Q: How does a small protein grip a site where an exposed strand edge and greasy side chains lie among charged groups? The target is an Fe2+ transport protein, and the design is a 72-residue minibinder.

Target sequence: MVVPLLSLLPGERGIVVDLRGGPNFRSRLYAMGLAPGAVVRVLENYPRGPLIVEVGGTRIALGKGMAARVFVRKL

Starting binder: DNVIVVLDEMSEEEAIEAARELARLNPAENVPLRIVFLGEENASEETRKKRRKLAEEYKKLFEKFKKEAREQ

Folding the sequences together gives this model.
């Protein structure tokens, strides 16, 4: 089941499937480790705040608008 | 370990909360912070200067929150 990254709760994991944005958006997120096949774990998901995730050894904060454009297969 | 913040499309409230929570999770002084902007492909010189200033202010805020987290 493929869902937006922003829909995962703290503790949940997903495998990145798709990034919906232009080439610059994709390239920048790939460089941070958010590429198809990557395993992402949600650390914090604040209702009106950022999404904080972990990919490998890197912790990344994204705004909700950005997180809505990252799609994952929930594990 | 790296800490990355994508500031583009992030509200002021989101940015402050991100700094606070990342500092809480990574209180060590030597954890690198990388700030990312995803805006338009061709950022103007004015936009780049504004982003550099914002990044410097954000780094100060992050360091402030890290110090507070270590001190309780």

A: It has to satisfy backbone hydrogen bonds, cover nonpolar surface and accommodate those charges. Here the binder's first strand pairs with target Arg59 and Ala61, while its first helix lies across target Tyr46, Pro50 and Ile52. Every structure and outcome here is computed, not measured. Each step alters the incumbent, the best design so far.

Q: What does I4V/V36I do?

A: Predicted affinity is essentially unchanged, so the start remains the incumbent. Binder Val4, like isoleucine, rests on target Met32, Thr58 and Ile60 and keeps the strand pairing. Binder position 36, on the second strand, only grazes target Arg28 and Met32 either way.

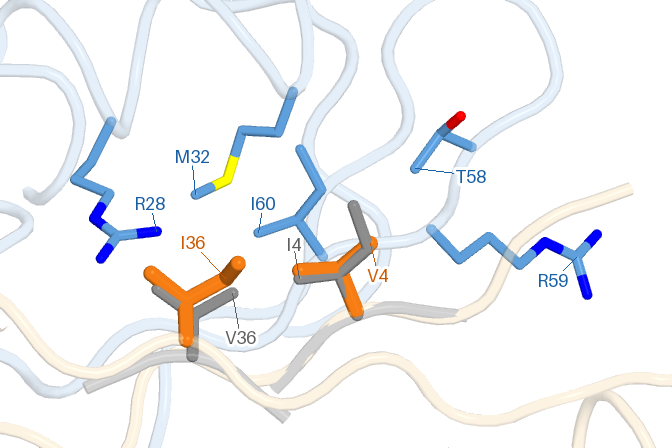
I4V/V36I near target Arg28, Met32 and Ile60, with old side chains gray, new ones orange and target residues blue. Only one of the repeated predictions is pictured each time, with dashes for its possible hydrogen bonds; the text follows the consensus of the predictions, so the two can differ.

Q: And E21V/E41T?

A: Predicted affinity holds about level, and the swaps are dropped. Valine at helix position 21 still covers target Tyr46 and Ile52. It removes a negative charge beside target Glu44 but loses the hydrogen bond to Tyr46, and binder Arg24 loses its salt bridge to Glu44, so the effects may cancel. Binder position 41 stays marginal to target Asn24.

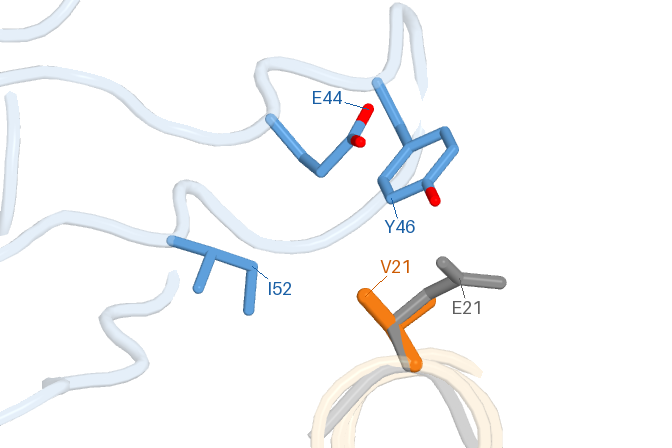
E21V beside target Glu44, Tyr46 and Ile52.

Q: What about L22Y/L25W?

A: That is a large predicted loss. In the incumbent's helix, Leu22 lies against target Ile52, and Leu25's backbone hydrogen-bonds to target Arg59. The variant has no reliable placement, so crowding by the larger rings is only a guess.

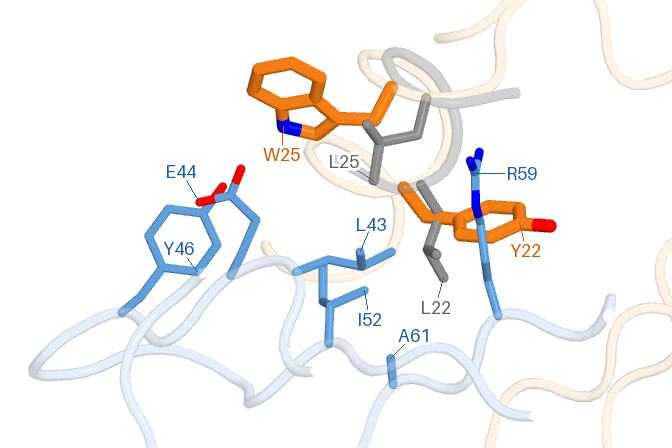
L22Y/L25W laid onto the earlier design's pose, near target Ile52, Arg59 and Ala61.

Q: How does L22P/L38V fare?

A: Predicted affinity decreases sharply, and the binding arrangement becomes uncertain. Proline may disrupt the binder helix where Leu22 meets target Ile52. Valine shortens the binder's loop residue 38, which otherwise reaches target Phe25, Arg28 and Met66. Either could be responsible.

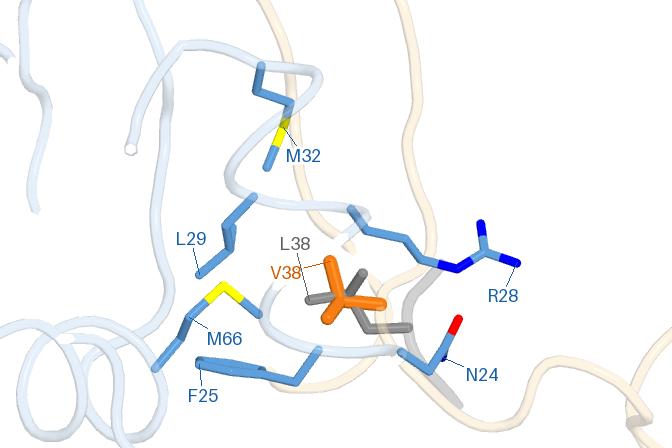
L38V near target Phe25, Arg28 and Met66.

Q: What follows from V5F/L38E?

A: The pair is expected to reduce affinity. Binder Val5 ordinarily touches target Ala61, and Leu38 covers a largely nonpolar patch where a carboxylate could be costly to bury. The new contacts are too uncertain to confirm this.

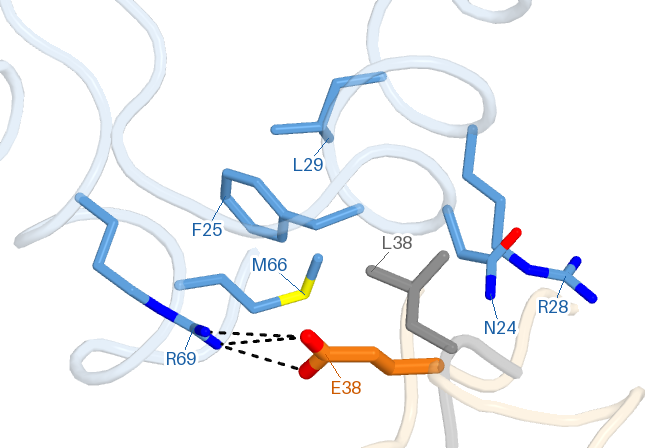
L38E near target Phe25, Arg28, Met66 and Arg69.

Q: And D8E/V36S?

A: No appreciable change in affinity is predicted, and the incumbent stays. Binder Ser36 gains a hydrogen bond to target Arg28, while binder Ile4 loses contact with target Ile60, perhaps an even trade. Either acid at binder loop position 8 merely brushes target Met66.

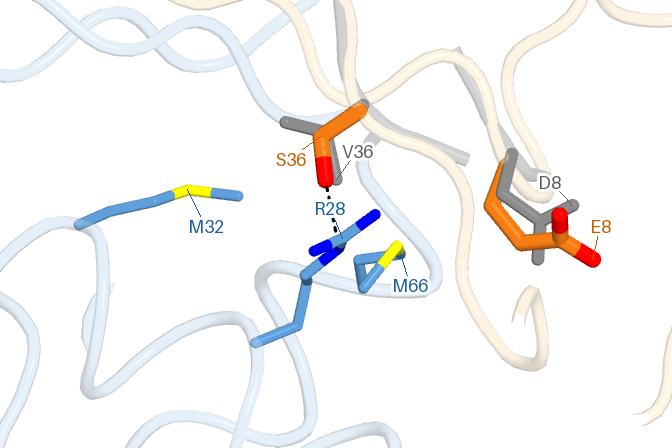
D8E/V36S with target Arg28, Met32 and Met66.

Q: What happens with E14Q/L38E?

A: Predicted affinity decreases, with no dependable bound geometry. The incumbent's Glu14 touches target Gly49 and Pro50 and hydrogen-bonds to the backbone of target Lys64. Both steps containing L38E lose, which casts suspicion on that charge, though neither isolates it.

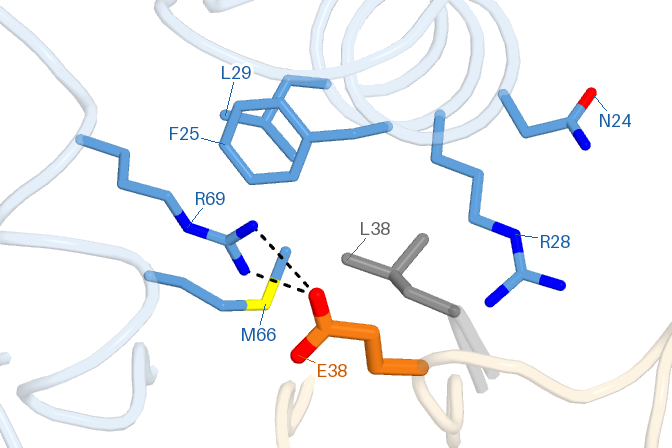
L38E among target Asn24, Phe25, Leu29 and Met66.

Q: What about E21R/E71Q?

A: Predicted affinity increases, and this becomes the incumbent. Binder Arg21 keeps the packing on target Tyr46 and Ile52 and the hydrogen bond to Tyr46, while replacing a like-charge encounter with a salt bridge to target Glu44. Position 71, in the binder's second helix, makes no lasting contact before or after. The charge match is a plausible explanation, but the swaps are not separated.

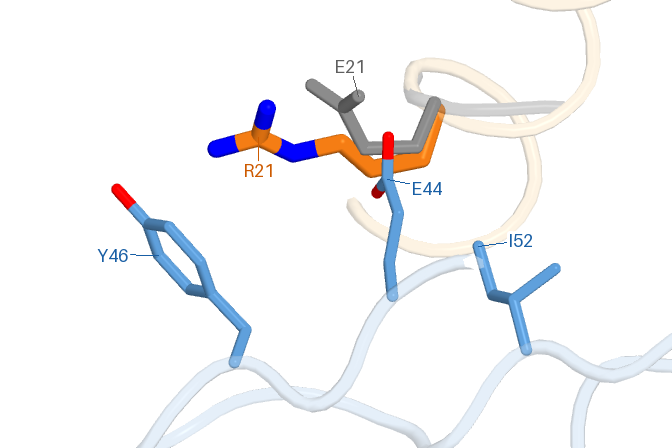
E21R beside target Glu44, Tyr46 and Ile52.

Q: How does R21W/N26Y compare?

A: It is expected to reduce affinity greatly. Binder Trp21 still covers target Tyr46 and Ile52 but gives up the salt bridge and hydrogen bond. Binder Tyr26 packs against and hydrogen-bonds to target Arg59, which this incumbent's Asn26 only skims, yet that apparently cannot compensate. Binder Asn2 also loses its packing on target Thr58.

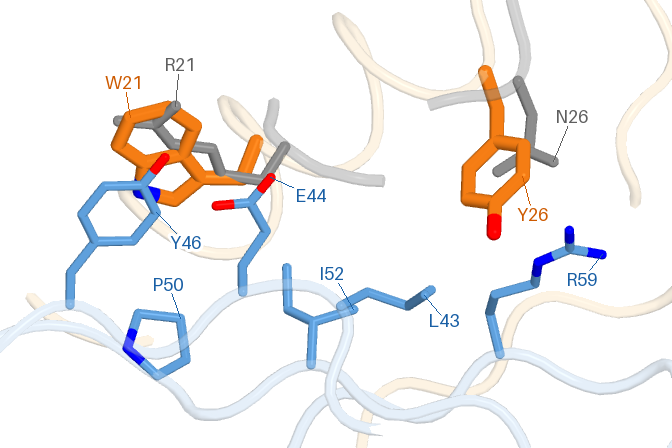
R21W/N26Y with target Glu44, Tyr46, Ile52 and Arg59.

Q: And V5L/N26S?

A: This is a predicted gain, and both swaps carry forward. Ser26, in a binder loop, hydrogen-bonds to target Arg59, while binder position 5 remains at the fringe of target Ala61. Binder Ile4, Leu22 and Leu25 gain packing on target Ile60, Ala61 and Ile52 respectively. The pair may let the binder settle more snugly, although its Val6 leaves target Met66 and its Arg21 loses the hydrogen bond to target Tyr46.

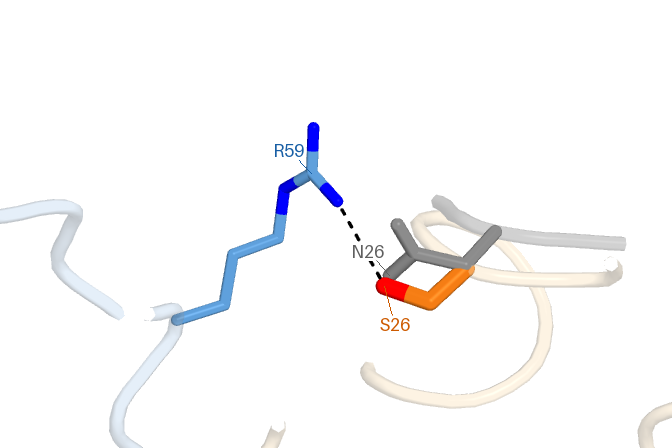
N26S beside target Arg59.

Q: What does E9P/R21E do?

A: Predicted affinity decreases. Proline in the binder loop removes Glu9's salt bridge to target Arg69 and most of its contact with target Met66. Binder Glu21 again puts an acid near target Glu44. Both changes plausibly hurt, even though binder Arg24 regains its bridge to Glu44.

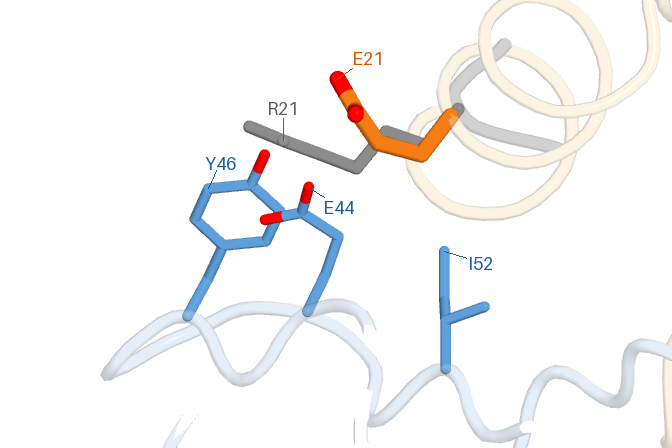
R21E beside target Glu44, Tyr46 and Ile52.

Q: What about V6H/M10Q?

A: A large loss is predicted. Binder His6 keeps the strand pairing but sets a polar ring against target Met32, Leu62 and Met66. Binder Gln10 abandons methionine's contacts with target Ala61, Leu62 and Gly63, and the salt bridge to target Arg69 disappears too. This region seems to prefer nonpolar partners.

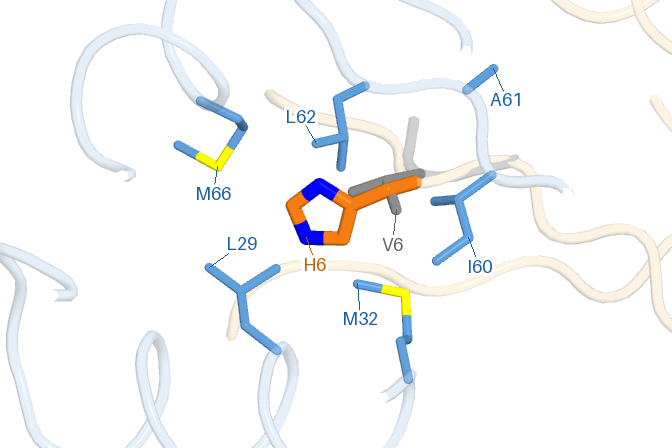
V6H near target Met32, Ala61, Leu62 and Met66.

Q: And D8P/V31S?

A: These swaps are expected to reduce affinity. Binder Pro8 loses a faint touch on target Met66, and binder position 31 has no stable contact in either form. The contacts do not explain the result, especially as new ones appear elsewhere.

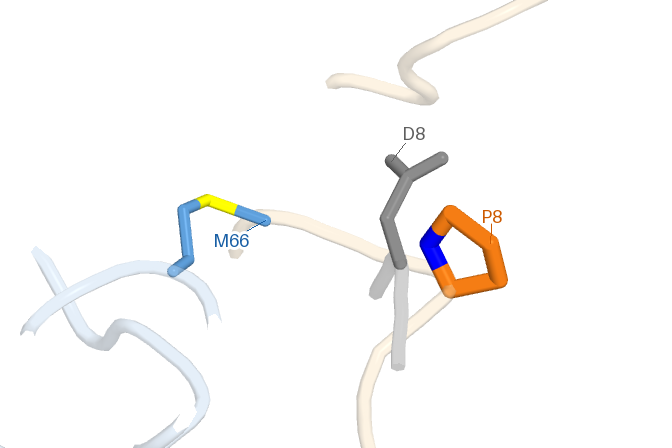
D8P near target Met66.

Q: How does L25I/L38F fare?

A: It brings a predicted loss. Binder Phe38 meets the same target residues as leucine: Phe25, Arg28, Leu29 and Met66. Binder position 25 shifts from target Ile52 to Arg59, and binder Ser26 loses its hydrogen bond there. That rearrangement or a poorer fit of the ring could be the cost.

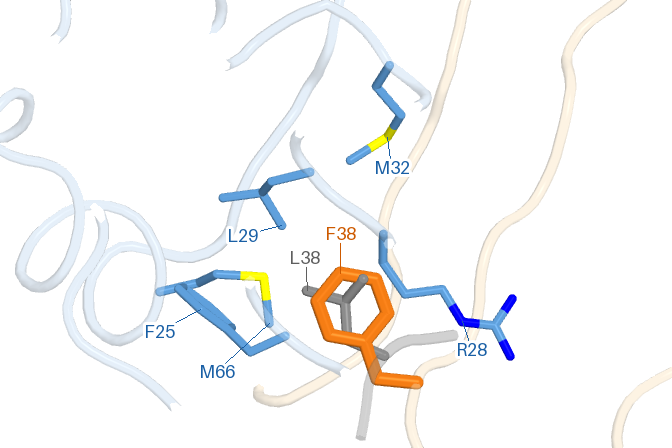
L38F among target Phe25, Arg28, Leu29 and Met66.

Q: What happens with V3F/E9R?

A: Predicted affinity decreases steeply. Binder Phe3 gains packing on target Arg59, but binder Arg9 loses glutamate's hold on target Met66 and Arg69, and binder Met10 slips off target Leu62. Repulsion from Arg69 is a reasonable inference, and the earlier loss involving Pro9 also fits a need for the acid.

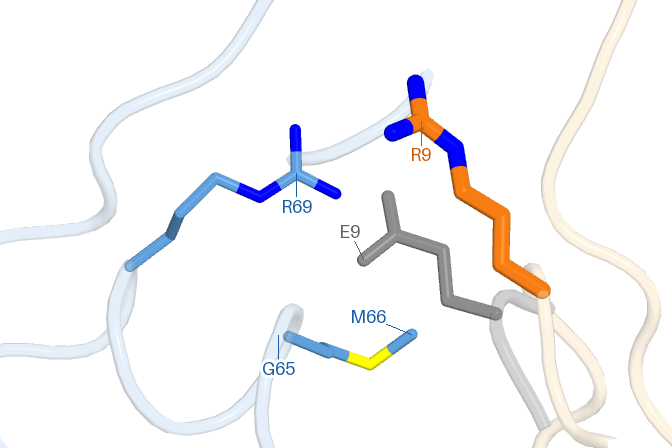
E9R near target Gly65, Met66 and Arg69.

Q: And I4F/A18I?

A: The predicted loss is large, and the variant cannot be placed with confidence. The incumbent's Ile4 fits against target Met32, Thr58 and Ile60, and its Ala18 against target Pro50. Both swaps add bulk where there may be little room.

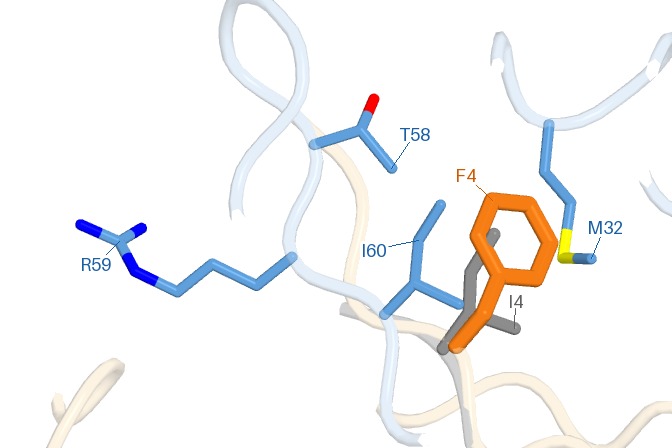
I4F near target Met32, Thr58, Arg59 and Ile60.

Q: What about L25E/V36M?

A: This step is expected to reduce affinity substantially. Binder Glu25 trades leucine's contact with target Ile52 for a position near target Glu44, where repulsion is likely. Binder Met36 touches target Met32, as the incumbent's valine does. Elsewhere, binder Ser26 loses its bond to target Arg59, and binder Ile4 leaves target Ile60.

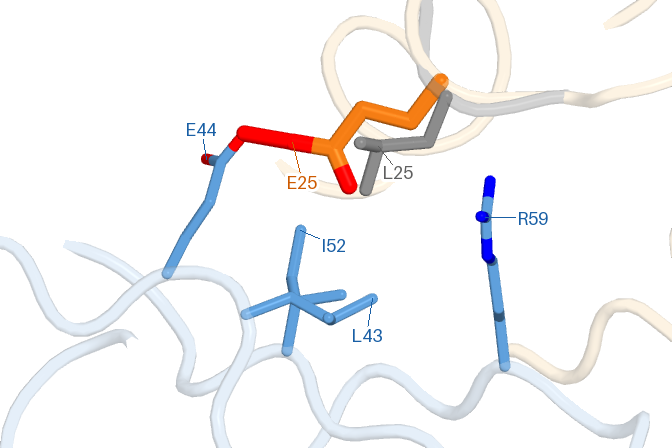
L25E near target Leu43, Glu44, Ile52 and Arg59.

Q: What does D1G/L7T do?

A: Predicted affinity increases, and both swaps are kept. Binder position 1 only grazes target Gly57 either way, and position 7 makes no persistent contact. Elsewhere, binder Asp8 gains packing on target Met66, and binder Glu29 forms a salt bridge with target Arg59. The effect may be indirect, through loop geometry, since the swapped residues' own contacts do not explain it.

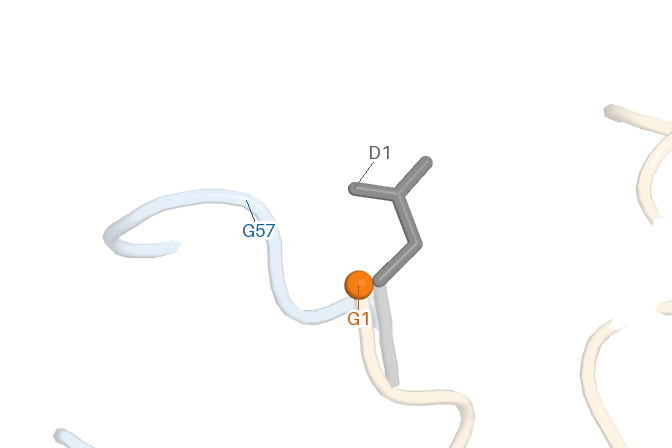
D1G near target Gly57.

Q: Which design is best overall?

A: This last incumbent, which carries D1G/V5L/L7T/E21R/N26S/E71Q. It shows a large predicted gain over the start, and its interface is modelled with confidence.

Final binder: GNVILVTDEMSEEEAIEAARRLARLSPAENVPLRIVFLGEENASEETRKKRRKLAEEYKKLFEKFKKEARQQ

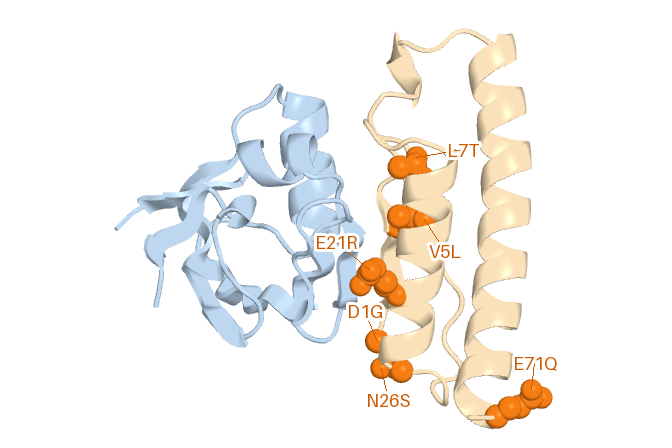
The final complex, with the target pale blue, the binder pale orange and side chains that differ from the start as orange spheres.

Q: So what does this target want from a binder?

A: The predictions favor a strand whose Asn2, Ile4 and Val6 pair with the backbone of target Arg59 and Ala61, with compact nonpolar side chains at 4 and 6 facing target Met32. Around it, they favor binder Met10 on target Leu62, small Ala18 on target Pro50, leucines at 22 and 25 near target Ile52 and Arg59, and Leu38 on target Phe25, Arg28 and Leu29.

At the rim, they favor complementary polar groups: binder Glu9 for target Arg69, Arg21 for target Glu44, and Ser26 and Glu29 for target Arg59. They disfavor designs with acids at binder 25 or 38, a positive charge at 9, polar replacements at 6 and 10, large rings at the packed positions, or proline at 8, 9 or 22. Because the swaps come in pairs, each single-position preference remains an inference.